# Reading a nanobody interface on formate dehydrogenase subunit delta

The surface this nanobody covers is mostly helical, with exposed methionines, aromatic rings and alanines bordered by charged side chains. It belongs to formate dehydrogenase subunit delta from Sporichthya. All structures and binding outcomes here are computed rather than measured.

Target sequence: MNTKPPPRPAVKQAMAIAAQYKDKPGDKAAMMVAAQIRMFWDPHMQKLLRDGIAAGEVDDPVILKAVDLI

Starting nanobody (VHH): QVQLQESGGGLVQPGGSLRLSCAASGDFSDDYIVGWYRQAPGHQRELVAVKLDEDITKYTESVKGRFTISRDNARKMVYLQMNSLKPEDTAVYYCNAWNYRSSGGSGRVYDYWGQGTQVTVSS

Computed backbone of the complex, before any changes:
Amino acid sequence: MNTKPPPRPAVKQAMAIAAQYKDKPGDKAAMMVAAQIRMFWDPHMQKLLRDGIAAGEVDDPVILKAVDLI
Amino acid sequence: QVQLQESGGGLVQPGGSLRLSCAASGDFSDDYIVGWYRQAPGHQRELVAVKLDEDITKYTESVKGRFTISRDNARKMVYLQMNSLKPEDTAVYYCNAWNYRSSGGSGRVYDYWGQGTQVTVSS
Repeated sequence: MNTKPPPRPAVKQAMAIAAQYKDKPGDKAAMMVAAQIRMFWDPHMQKLLRDGIAAGEVDDPVILKAVDLI
Repeated sequence: QVQLQESGGGLVQPGGSLRLSCAASGDFSDDYIVGWYRQAPGHQRELVAVKLDEDITKYTESVKGRFTISRDNARKMVYLQMNSLKPEDTAVYYCNAWNYRSSGGSGRVYDYWGQGTQVTVSS
């Protein structure tokens, strides 16, 4: 069984944001995560998050959906 | 289509207050995420406040405790109450609304901006 790579800082920040909405339905949580990233993160930080996803650092479906909504 | 129109800007002394309004029309609904941004001359547009839902609101650090975003869904209005105004709050303020809509498993992002209203805090 393969171990996923440790999360880079941008992924850790996305995970912290997603944790704020743990009690929301998954698609609502994804919208709220996307809203925070879109509103507070510059394009460079958004790219770093996408890089972490491509490297396999994320398995949370809320974060994966949120990136598609940005 | 959604149209957003800001009003309530103006000239105010430091320490004063203003209330900005944003009137939404068209296909606007309660599920839009609403926010306020501002842009000072020579600066990039920056977030001021976002209302993610009825219970969750976020502010940029420089306005916490002084500004309050609110909305009236029945009237399709978004507000920004600005208290204890400072010269560094001088900017054009923009209302924003965005949403994600899915139909049959396919979806689209909708992102609307107003034309802006000038706020000037004279020193």

Numbering runs sequentially along each chain, without an antibody numbering scheme. Mutations are always in the binder, and each candidate is compared with the parent sequence, meaning the best design up to that point.

## 1. K58N

With K58N, predicted binding deteriorates. The binder's K58, in CDR2, rests against target F40, probably using the hydrocarbon stretch of its side chain. Asparagine is shorter and offers little nonpolar surface to that ring. The candidate cannot be placed reliably on the target, so the explanation is only an inference. Lysine stays.

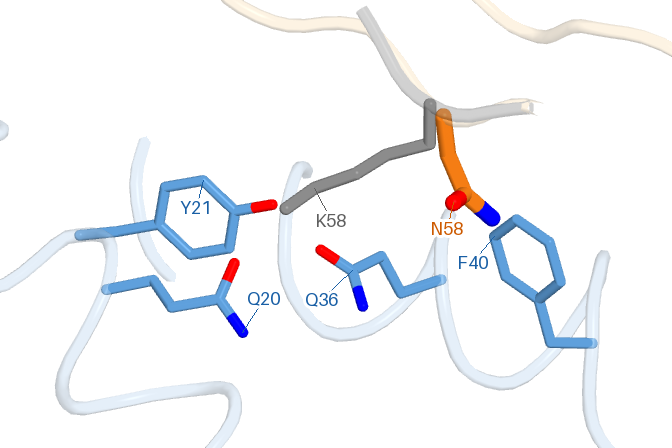
K58N laid onto the earlier design's pose near target Q20, Y21, Q36 and F40, with the old side chain gray, the new one orange and target residues blue. Each close-up shows one of several predicted models, with close polar atoms joined by dashes; the text follows the consensus of the predictions, so the two can differ.

## 2. L52P and D53G

Grafting L52P and D53G onto the parent sequence loosens its predicted grip. In CDR2, L52 lies against target Y21 and M32, while D53 touches M32 and forms a salt bridge with target K24. Proline constrains the backbone and glycine removes the charge, so either could be responsible. No dependable pose emerges, and both are dropped.

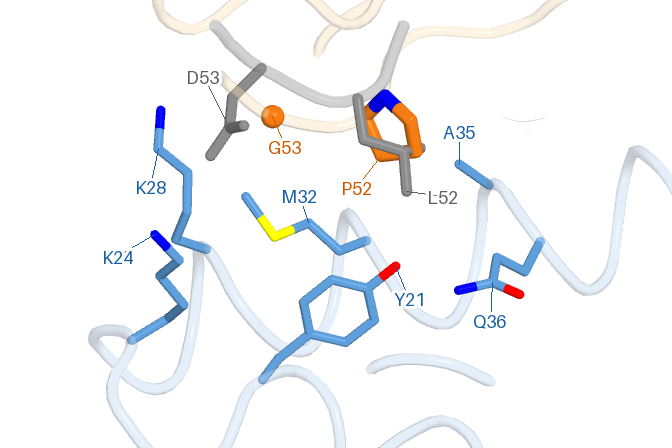
L52P and D53G with target Y21, K24, K28, M32, A35 and Q36.

## 3. D53R

Introducing D53R decreases the computed affinity. It replaces the acidic partner of target K24 with a positive side chain, in a region that also holds target K28. Repulsion is a reasonable guess, although the modelled complex is too uncertain to show it. D53 is kept.

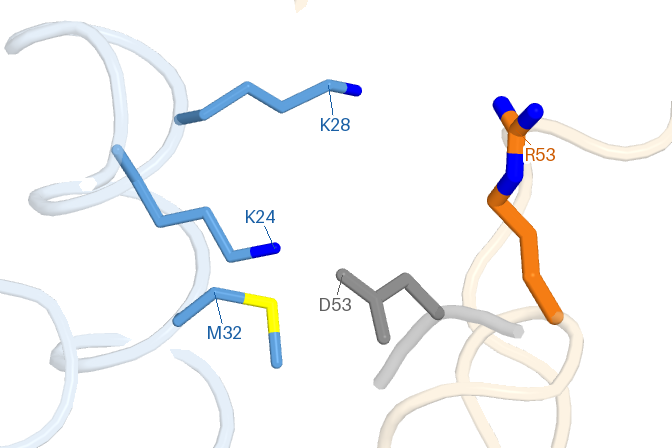
D53R with target K24, K28 and M32.

## 4. T57S

The T57S candidate is predicted to be a better binder than the parent sequence. Neither threonine nor serine at this CDR2 position makes lasting contact with the target. Nearby, however, the binder's L52 gains a backbone hydrogen bond to target K28. Removing a methyl group may let the loop settle differently, an indirect effect at most. T57S joins the parent sequence.

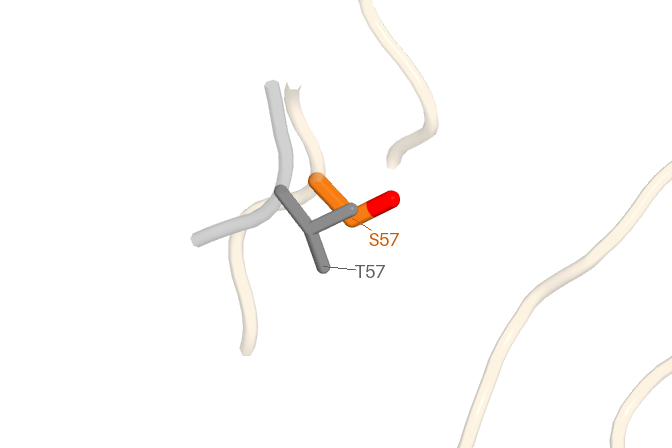
T57S, with no target residue close enough to be drawn.

## 5. I33V and D53S

With I33V and D53S together, modelled binding deteriorates. I33, in CDR1, reaches target M31 and A35, whereas the shorter valine keeps only M31. S53 gives up the salt bridge to target K24 and merely grazes M32.

Elsewhere, binder L52 loses target Y21 and its hydrogen bond to K28, and binder N99 leaves M31. A salt bridge gained between binder D111 and target R38 apparently does not compensate. The cost cannot be divided between the mutations, and neither is retained.

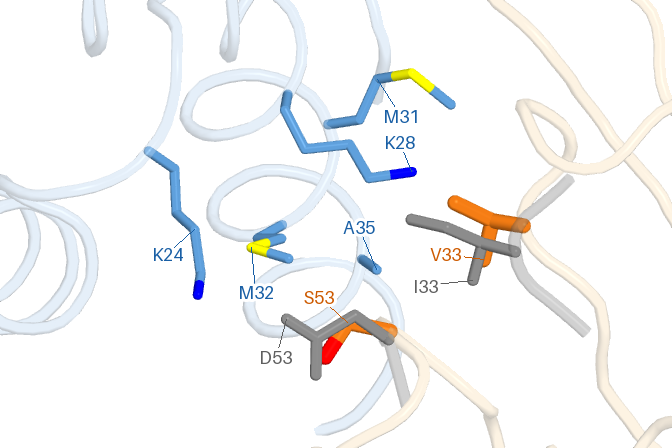
I33V and D53S with target K24, K28, M31, M32 and A35.

## 6. I33F

Grafting on I33F loosens the modelled grip. Isoleucine sits against target M31 and A35, and phenylalanine is also hydrophobic, but its rigid ring may be too bulky this close to the helix. Without a trustworthy pose, crowding remains a hypothesis. I33 stays.

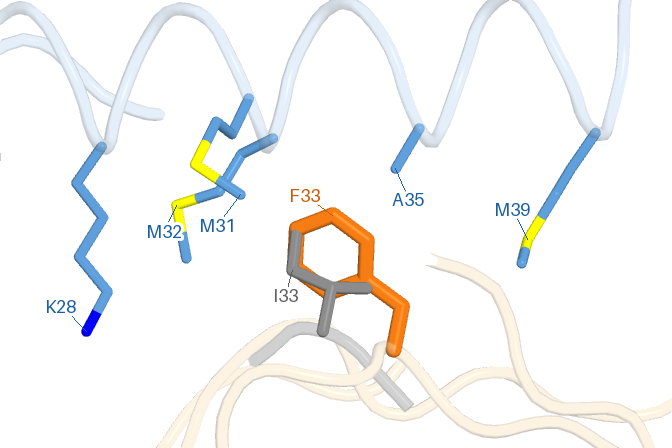
I33F with target K28, M31, M32, A35 and M39.

## 7. W98M

Introducing W98M lowers the predicted affinity. In CDR3, W98 spreads its indole across target M31, A35, R38 and L69, while methionine only brushes R38 and M39. The binder also loses L52's backbone hydrogen bond to target K28 and N99's contact with target M31. A narrow, flexible chain seems a poor substitute for a broad ring here, and tryptophan is kept.

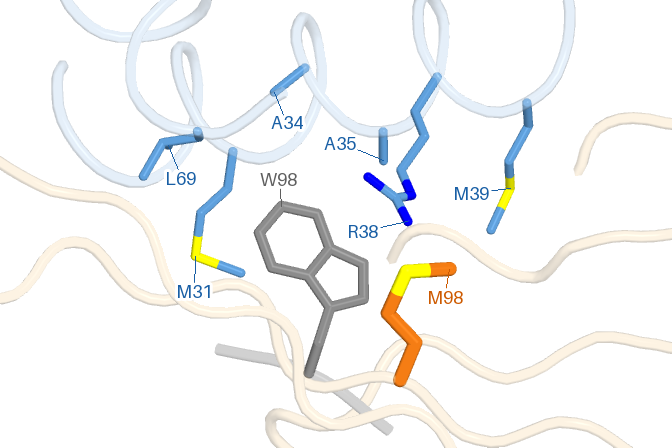
W98M with target M31, A34, A35, R38, M39 and L69.

## 8. D53Y and Y100F

The candidate carrying D53Y and Y100F is predicted to be a far worse binder than the parent sequence. D53Y removes the charge that pairs with target K24. Y100, in CDR3, contacts target D27, M31, K65 and L69 and hydrogen-bonds to K65, and phenylalanine keeps its ring but lacks the hydroxyl. With two changes and no reliable pose, this does not show that the hydroxyl matters. Both are discarded.

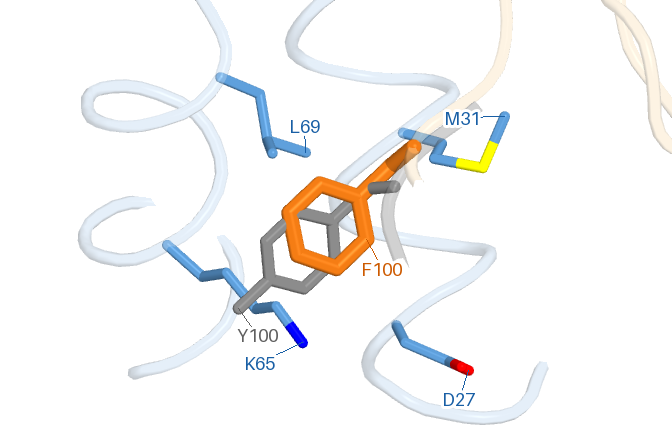
Y100F with target D27, M31, K65 and L69.

## 9. W98G

With W98G, computed binding deteriorates. Glycine holds none of tryptophan's contacts with target M31, A35, R38 and L69, and the binder shifts position. Its V50, I56 and Y100 pick up target M39, M32 and A35 respectively, but L52 loses Y21 and the K28 hydrogen bond, and N99 loses M31. Together with W98M, this suggests that the indole helps seat the whole binder. W98 remains.

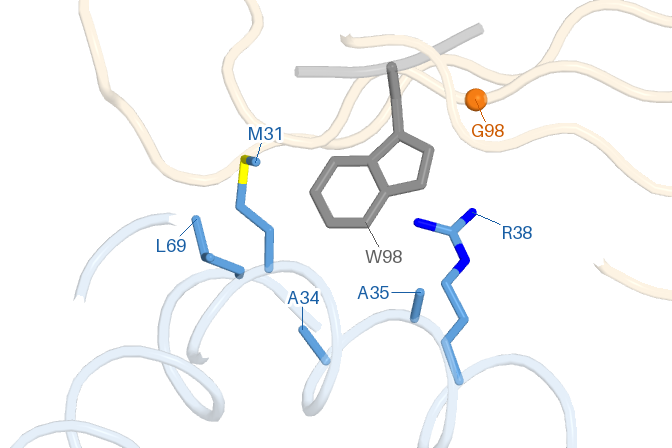
W98G with target M31, A34, A35, R38 and L69.

## 10. K58L

Grafting K58L onto the parent sequence greatly improves its predicted grip. Where lysine contacts only target F40, leucine nestles against Q36, M39 and F40. A branched hydrocarbon can cover the methionine and the aromatic ring without bringing a charge into a largely nonpolar patch. That reading also fits K58N, which removes the charge but supplies a short polar group. K58L is carried forward.

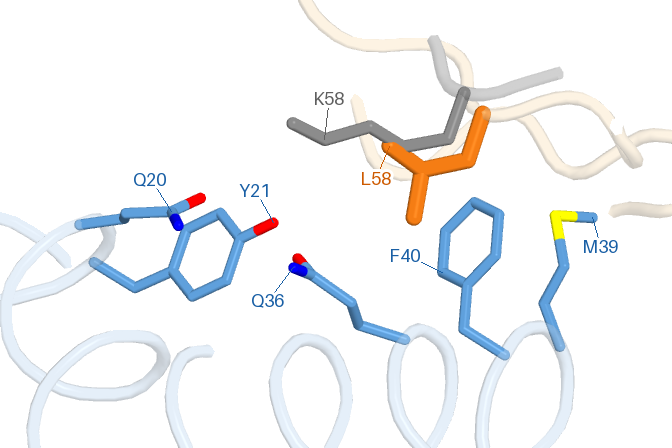
K58L with target Q20, Y21, Q36, M39 and F40.

## 11. N99R and R101E

Introducing N99R and R101E increases the computed affinity. These CDR3 positions keep their partners: 99 lies against target M31, and 101 only skims target D27. Meanwhile, binder D31 loses a backbone hydrogen bond to target K28, and binder Y100 loses both its hydrogen bond and its packing with target K65.

The contacts do not explain the gain, and neither mutation can be credited alone. Both enter the parent sequence.

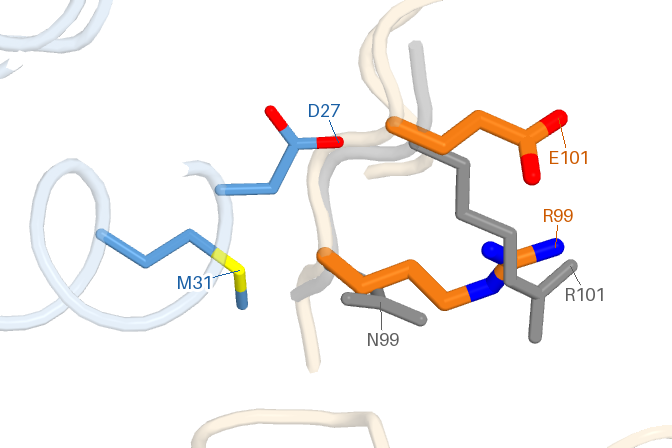
N99R and R101E with target D27 and M31.

## 12. L58R and E101R

The candidate with L58R and E101R is a worse binder than the parent sequence in the prediction. R58 keeps target F40 and hydrogen-bonds to Q20 and Y21, but gives up leucine's contacts with Q36 and M39. Position 101 still only skims target D27, and binder Y100 regains target K65.

Lost nonpolar coverage at 58 would fit the other results there, though the reversion at 101 may contribute. L58 and E101 stay.

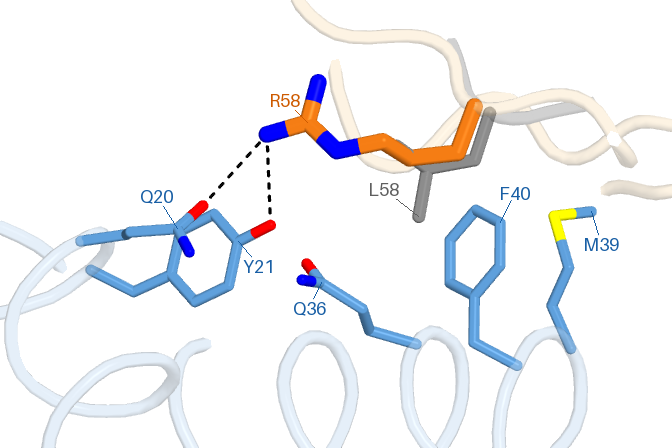
L58R with target Q20, Y21, Q36, M39 and F40.

## 13. Y100S

With Y100S, predicted binding deteriorates. Tyrosine now spans target D27, M31 and L69, and serine keeps only the latter two. Binder W98 and V109 gain target A35 and L69 respectively, but R99 leaves M31, and backbone hydrogen bonds from binder L52 to target K28 and binder S102 to target D27 disappear. The large ring plausibly supports neighbouring contacts as well as its own. Y100 is retained.

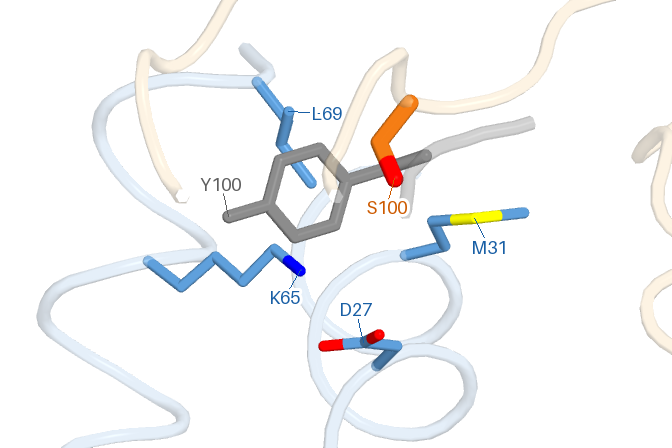
Y100S with target D27, M31, K65 and L69.

## 14. R99T and S102T

Grafting on R99T and S102T loosens the expected grip. R99 rests on target M31, which threonine scarcely reaches. S102, also in CDR3, hydrogen-bonds to target D27 through both backbone and side chain, whereas T102 makes only glancing contact despite keeping a hydroxyl. Binder Y100 regains target K65. Either threonine's branched side chain might disturb the loop, and neither is adopted.

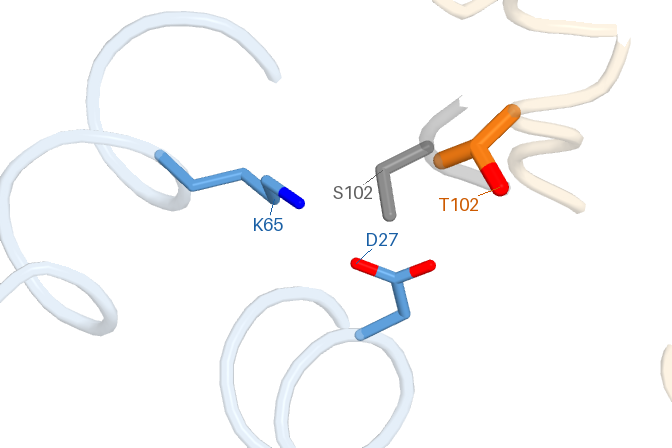
S102T with target D27 and K65.

## 15. Y100R

Introducing Y100R sharply decreases the predicted affinity. Arginine keeps tyrosine's contacts with target D27, M31 and L69 and even forms a salt bridge with D27, but it also brings its positive charge close to target K65. Binder S102 loses its hydrogen bonds to D27 and R99 loses M31, while W98 and V109 gain target A35 and L69.

Repulsion and displaced hydrogen bonds probably outweigh the new ion pair, which could explain why arginine costs more than serine. Tyrosine stays.

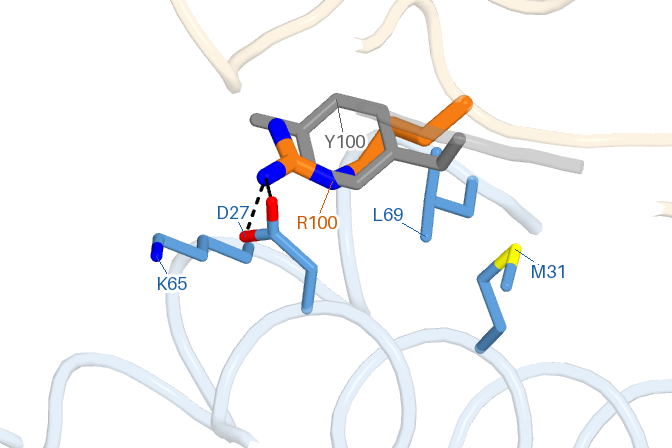
Y100R with target D27, M31, K65 and L69.

## 16. Y59F

The Y59F candidate is predicted to be about as good a binder as the parent sequence. Either ring at this CDR2 position sits at the fringe of target M39 and F40, so the hydroxyl appears to contribute little. The parent sequence keeps Y59.

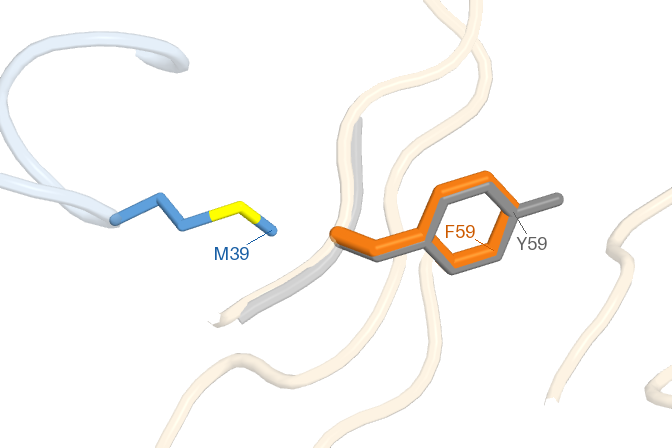
Y59F with target M39.

## What this target wants from a binder

The best design overall is candidate 11, carrying T57S, K58L, N99R and R101E. It is predicted to bind far better than the starting nanobody, and its interface is modelled with confidence.

Final sequence: QVQLQESGGGLVQPGGSLRLSCAASGDFSDDYIVGWYRQAPGHQRELVAVKLDEDISLYTESVKGRFTISRDNARKMVYLQMNSLKPEDTAVYYCNAWRYESSGGSGRVYDYWGQGTQVTVSS

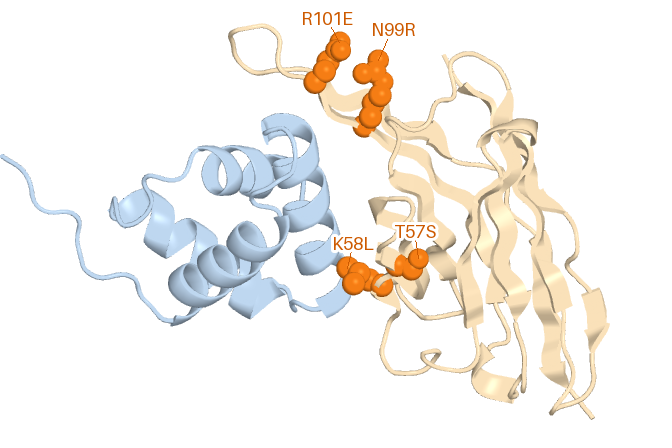
The whole final complex, with the target pale blue, the binder pale orange and side chains that differ from the start as orange spheres.

The predictions favor nonpolar coverage of the target's methionines and aromatic rings. The clearest case is binder L58 against target Q36, M39 and F40, with binder L47 and V50 also covering M39. Binder L52 and I56 meet target Y21, and a medium-sized aliphatic side chain, I33, suits target M31 and M32. In CDR3, the models prefer large aromatics: W98 across target M31, R38 and L69, and Y100 across D27, M31 and L69.

Around that core, the predictions favor an acidic residue at binder 53 facing target K24, and they support keeping S102 beside target D27, although S102 is never changed alone. Serine at 57 seems to help indirectly, and R99 and E101 are supported only as a pair.

The predictions argue against polar or charged side chains at binder 58, an aromatic ring at 33, smaller residues at 98 or 100, and positive charge at 53 or 100, where target lysines lie close by.